User: The target is ribosome association toxin RatA, from Salinisphaera.

Target sequence: MDVTRESGRYAVDAVIMLNVPPGIAFRAATDYERLPEFNPSIERSERLGDDRLRSDVRLCVAFFCRTIEQVMTYRERAPTRIDMQVVSDAGDLETGHADWRFEAAEAGTRMAFRAEIEPAFWVPPVIGPYLIARELRAQARTTAEAIERLGADYQAVNGDD

Starting minibinder: SDFFEPGPQNYEEMSLEELEFYVIIAEMMIEVLKEEIEETDSEYFRKAFKKMLEQSKEMLKRFKEAIKEKEAEEQ

Computed backbone of the complex, before any changes:
Amino acid sequence: MDVTRESGRYAVDAVIMLNVPPGIAFRAATDYERLPEFNPSIERSERLGDDRLRSDVRLCVAFFCRTIEQVMTYRERAPTRIDMQVVSDAGDLETGHADWRFEAAEAGTRMAFRAEIEPAFWVPPVIGPYLIARELRAQARTTAEAIERLGADYQAVNGDD
Amino acid sequence: SDFFEPGPQNYEEMSLEELEFYVIIAEMMIEVLKEEIEETDSEYFRKAFKKMLEQSKEMLKRFKEAIKEKEAEEQ
């Protein structure tokens, strides 16, 4: 049964502690067009209007990489929740969603991140599921660091420019 | 946009443990790609897989060379 190797679903769950307050974390996480300044894996992030975001992100399966282009709709419930859903037929993913949750914690913010993607491109069998999960966890960590740094940048720039 | 390509590789900054991991992955990728080349009915994908196979072999060689260089530095 060799033609059943259609794209599969890949999921990640992560809980990451951020050293910024939840309001700042949420503001940074929804500052979509500035996140690439702090996360080089995001090659393009562009608001399209009507709660849609064009997002081009580099995904690596070990030492092989490609840019994953997609359009997502987003829904925000400030300051605690962001939900994103891939728009079908608008990129390199058949389906996908991502959820962020922010809640106060002792040193700042507890961010819970979940994502699930269904690629529209070939994924290596056998090793692909492990390597994609590893990459998605790394991307979640890099995104959390970007959120922290952008949040800190708001305080360093004291004025709106 | 249709194919994976090798990402930037910073061999000299990789730890020995990271390099050894990538050797294992490269060996597995080579075997996976050999099987995909045999099984695909698409000449388009077969050509892409053959290119990825050669790239994987070259990467494997470079990871092994980097391991030898790093081991020499530790002596």

Expert: Every structure and outcome here reflects a computed prediction of the interface rather than a laboratory measurement.

User: What does Pro6→Val do to the binder in the first round?

Expert: It scores above the starting design and becomes the reference, the design on which further edits are made. Both residues lie against target Phe64, but with valine, nearby binder Phe4 also reaches target Leu59. Removing proline's rigid ring may let this loop settle more closely while keeping a compact, nonpolar side chain.

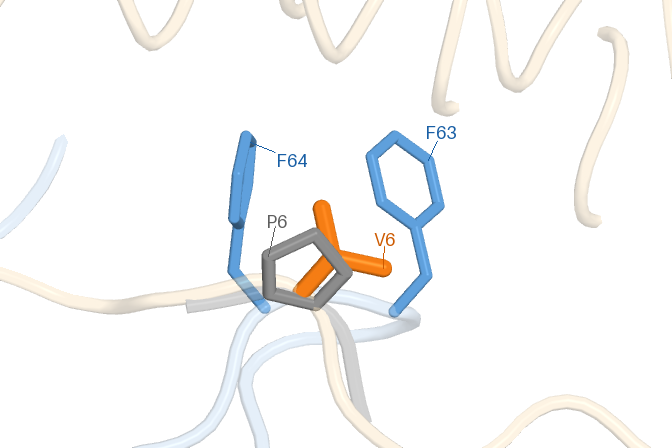
Pro6→Val beside target Phe63 and Phe64, with the old side chain in gray, the new one in orange and target residues in blue. Dashes in these pictures mark polar contacts in a single prediction; the text counts only contacts that most of the models share.

User: What about Gly7→Glu, next door?

Expert: That scores below the reference, so glycine stays. The backbone hydrogen bond with target Phe63 survives, and glutamate adds a salt bridge to target Arg58 and contact with Cys65. Binder Phe21 also gains target Leu131. These gains don't explain the drop; perhaps the loop needs glycine's backbone freedom.

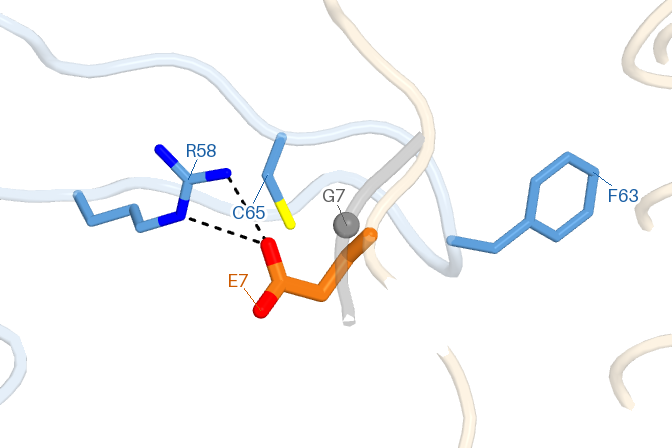
Gly7→Glu with target Arg58, Phe63 and Cys65.

User: How does Phe4→Asn fare?

Expert: It scores far below the reference and is dropped. The phenylalanine nestles among target Leu59, Val61, Phe64, Cys65, Arg66 and Phe121, whereas asparagine only grazes Cys65. Binder Phe3 picks up target Val61, Phe64 and Cys65, and binder Asp2 loses its backbone hydrogen bond to target Arg66. A small polar side chain apparently cannot fill this largely hydrophobic pocket.

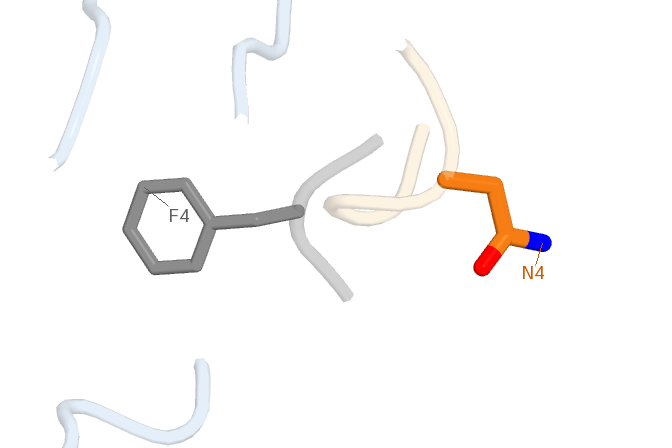
Phe4→Asn, with the old binder laid onto the new pose.

User: And Asp2→Glu?

Expert: It scores level with the reference, which keeps Asp2. Either loop residue makes a backbone hydrogen bond to target Arg66, so the extra side-chain length seems to add nothing.

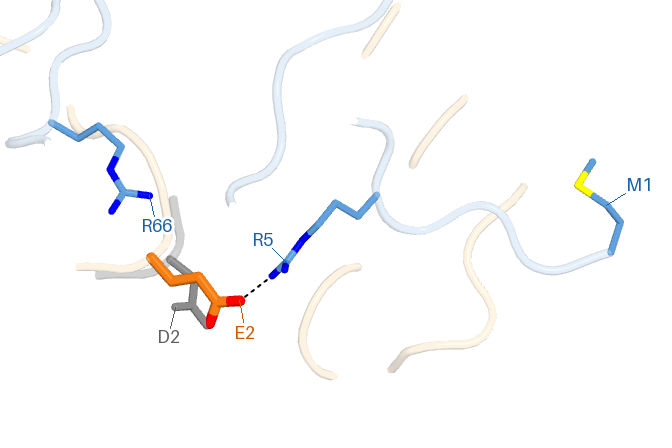
Asp2→Glu near target Met1, Arg5 and Arg66.

User: What happens with Phe45→Asn, in the second helix?

Expert: The design scores about the same, and Phe45 remains. Neither residue has a lasting contact with the target, although binder Phe4 gains target Trp122. The substitution that costs so much at position 4 is probably tolerated here because it lies outside the main interface.

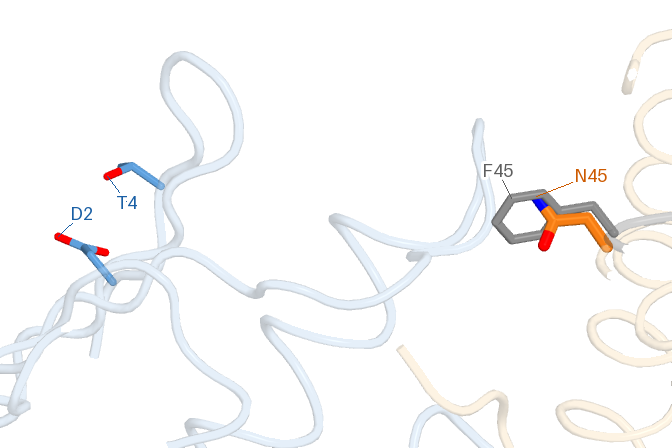
Phe45→Asn with target Asp2 and Thr4.

User: And Phe45→Met at the same position?

Expert: This also scores on a par with the reference and is not kept. The flexible methionine just brushes target Trp122, apparently too lightly to matter.

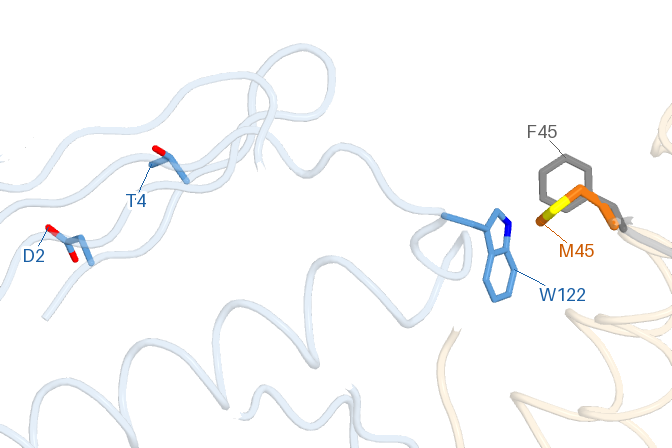
Phe45→Met with target Asp2, Thr4 and Trp122.

User: What does Glu36→Met do in the first helix?

Expert: It scores below the reference, so Glu36 stays. Glutamate rests against target Trp122 and Pro125, while methionine keeps only Pro125. Binder Leu33 also loses Trp122, and binder Asp2 loses its bond to target Arg66. Reduced coverage of the tryptophan may be the cost: a greasier side chain does not necessarily fit a hydrophobic patch better.

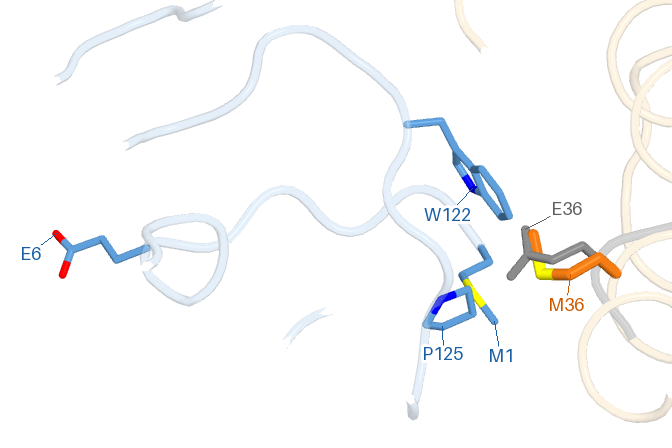
Glu36→Met with target Met1, Glu6, Trp122 and Pro125.

User: How about Phe4→Trp?

Expert: This edit scores above the reference and is carried forward with Val6. Tryptophan gives up target Leu59 but keeps Val61, Phe64, Cys65, Arg66 and Phe121, and extends to Trp122 and Pro124. It also hydrogen-bonds to the backbone of target Trp122, which phenylalanine, lacking a ring NH, cannot match. The larger ring and the new bond plausibly both help it bridge these two stretches of the target.

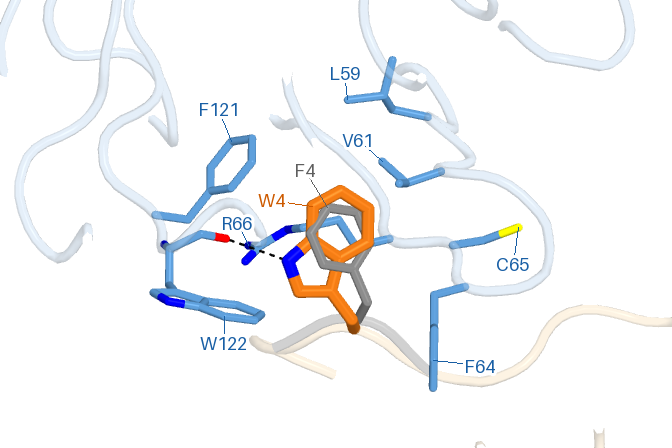
Phe4→Trp among target Leu59, Val61, Phe64, Cys65, Arg66, Phe121 and Trp122.

User: What comes of Asp2→Asn?

Expert: It scores even with the new reference, so Asp2 is retained. The backbone hydrogen bond to target Arg66 persists. With aspartate, glutamate and asparagine all behaving alike, negative charge seems unnecessary here, despite the neighboring arginine.

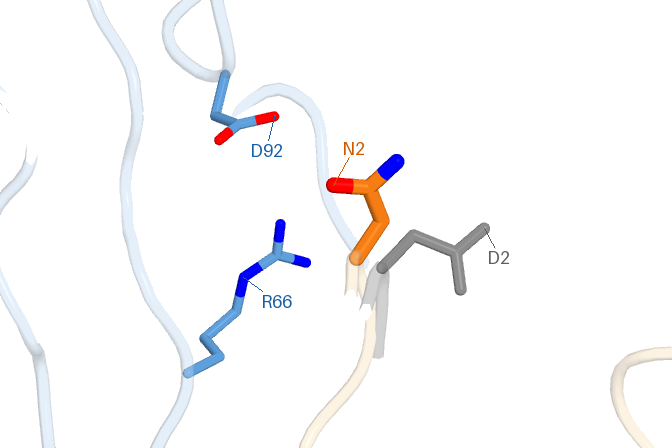
Asp2→Asn with target Arg66 and Asp92.

User: And Val6→Tyr?

Expert: The result scores below the reference, and valine stays. Tyrosine keeps target Phe64 and adds Phe63, so the contacts alone don't account for it. Since valine outdoes both proline and tyrosine, this loop position may prefer a compact side chain without proline's backbone constraint.

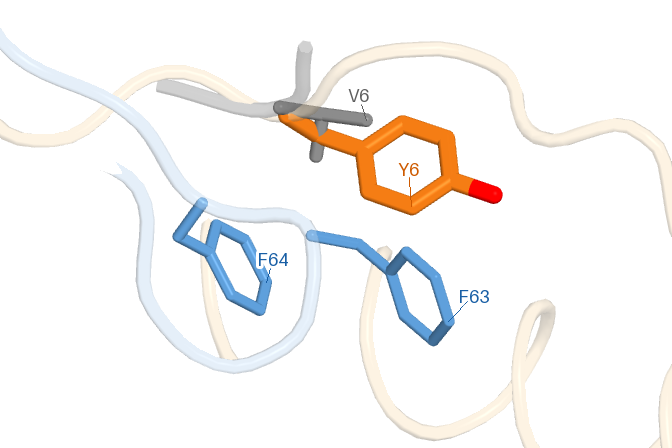
Val6→Tyr beside target Phe63 and Phe64.

User: What does the round with Glu35→Ser show?

Expert: It scores much like the reference and is set aside. Neither side chain at this first-helix position steadily engages the target. Binder Tyr22 loses target Phe63, at no evident cost.

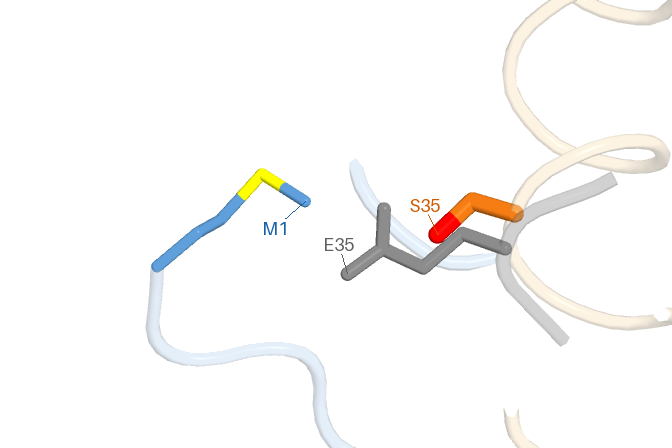
Glu35→Ser with target Met1.

User: How does Phe49→Tyr compare?

Expert: The two score alike, so Phe49 remains. Either ring leans from the second helix onto target Trp122, and the added hydroxyl appears neither to help nor to interfere.

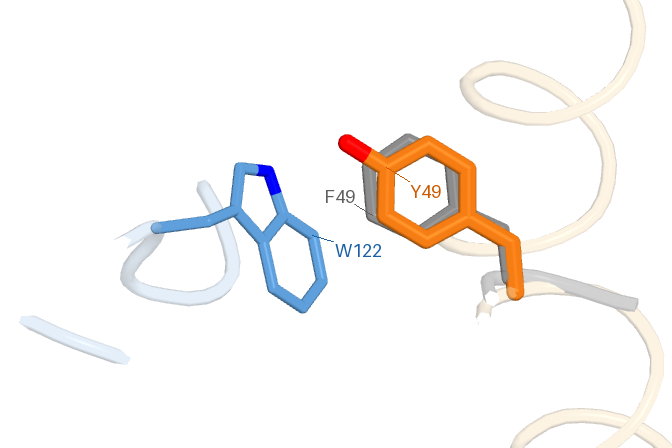
Phe49→Tyr beside target Trp122.

User: What about Phe21→Leu?

Expert: It scores level with the reference and is not adopted. From the first helix, phenylalanine meets target Tyr130, Leu131 and Arg134, whereas leucine only skims Tyr130 and Arg134. Meanwhile, target Phe63 gains binder Ser56 and loses binder Tyr22. Close contact from position 21 with this target helix therefore looks dispensable.

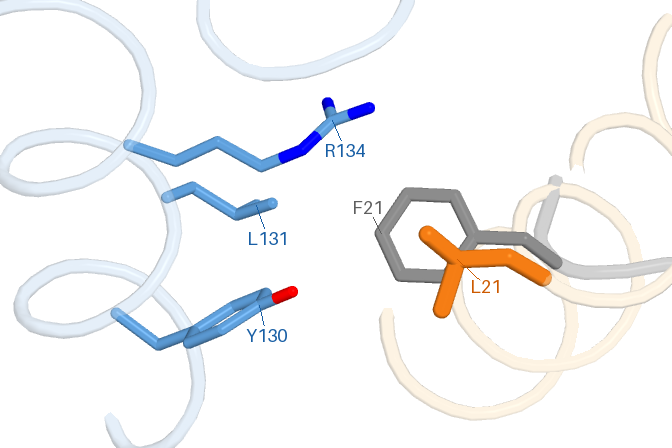
Phe21→Leu with target Tyr130, Leu131 and Arg134.

User: And Met59→Trp?

Expert: That scores about the same, leaving Met59 in place. Both second-helix side chains touch target Phe63, and the bigger ring finds no further partner. Methionine probably supplies enough nonpolar surface already.

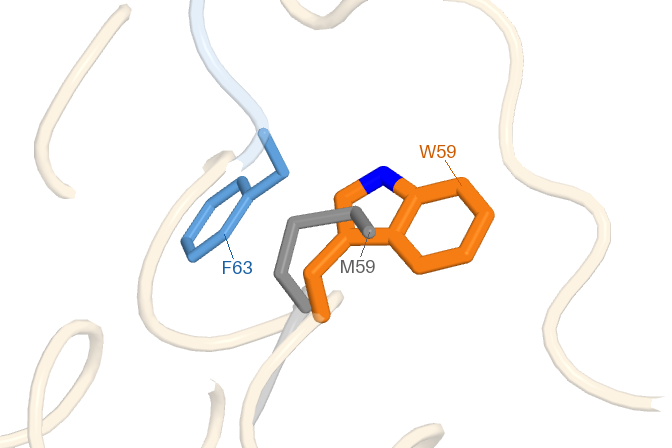
Met59→Trp beside target Phe63.

User: What happens with Met52→Lys?

Expert: Lysine scores below the reference, so methionine is kept. From the second helix, Met52 spans target Phe64 and Trp122, while lysine holds only Phe64. Binder Glu36 loses Trp122 too, and target Phe63 trades binder Tyr22 for Ser56. A charged tip likely sits poorly between these aromatic rings, and as with Glu36→Met, the drop accompanies reduced contact with target Trp122.

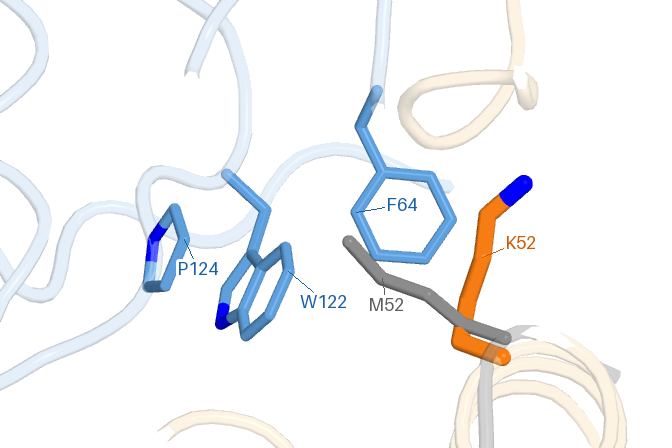
Met52→Lys with target Phe64, Trp122 and Pro124.

User: How does Glu5→Tyr do?

Expert: It scores on a par with the reference, which keeps Glu5. The backbone-to-backbone hydrogen bond with target Cys65 remains, and tyrosine adds contact with target Cys65 and Arg66 and a hydrogen bond to Thr67. Binder Ser1 gains a backbone hydrogen bond to target Glu69, and binder Trp4 reaches target Leu59. Why these additions bring no benefit is unclear; the shared backbone pairing may be what counts.

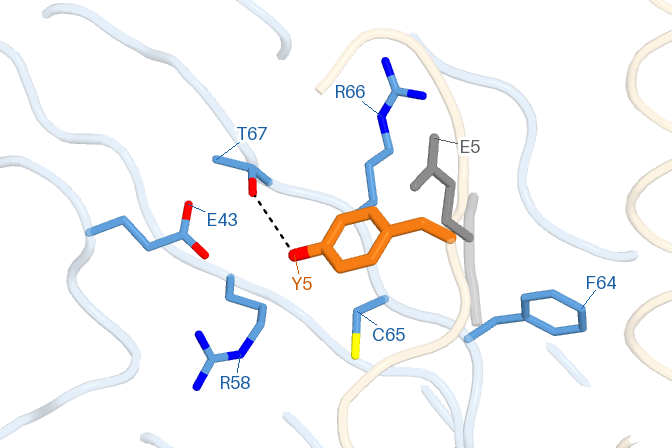
Glu5→Tyr with target residues including Cys65, Arg66 and Thr67.

User: And Phe63→Tyr, on the binder's own second helix?

Expert: It scores even with the reference and is not carried forward. Either ring meets the target's Phe63, suggesting that the hydroxyl is simply tolerated. Elsewhere, binder Glu36 gains a hydrogen bond to target Trp122, and target Phe63 exchanges binder Gln9 for Ser56.

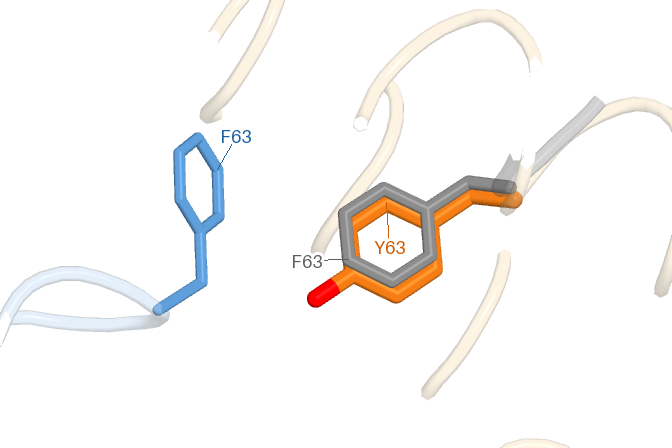
Binder Phe63→Tyr beside target Phe63.

User: Which design is best overall?

Expert: The one carrying Pro6→Val + Phe4→Trp. It scores far above the starting design, and its interface is predicted with confidence.

Final sequence: SDFWEVGPQNYEEMSLEELEFYVIIAEMMIEVLKEEIEETDSEYFRKAFKKMLEQSKEMLKRFKEAIKEKEAEEQ

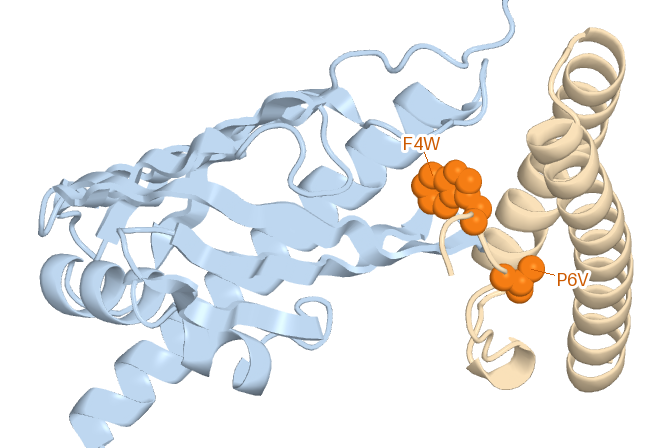
The whole final complex, with the target in pale blue, the binder in pale orange and the changed side chains, Trp4 and Val6, as orange spheres.

User: So what does this target want from a binder?

Expert: The predictions favor a large aromatic anchor at binder position 4, with tryptophan the best tried, lying between the target's Val61 to Arg66 and Phe121 to Pro124 stretches and bonding to the Trp122 backbone. In the surrounding loop, they favor compact valine at 6 and glycine at 7. Binder positions 2, 5 and 7 make backbone hydrogen bonds with target Arg66, Cys65 and Phe63, respectively, and positions 2 and 5 accept the other side chains tried.

On the helices, they favor keeping target Trp122 covered, with glutamate at 36, nonpolar methionine at 52 and either phenylalanine or tyrosine at 49. Binder positions 59 and 63 meet target Phe63 and tolerate the larger aromatics tried. Binder Ile25, Met28, Met29 and Val32 add hydrophobic contact with the target's Pro124 to Leu131 region, though no edit tests them, while positions 21, 35 and 45 appear forgiving.

The changes to avoid are a small polar residue at 4, a bulky ring at 6, glutamate at 7, methionine at 36 and lysine at 52. Extra contacts alone are a poor guide, since several edits add them without improving the predicted interface.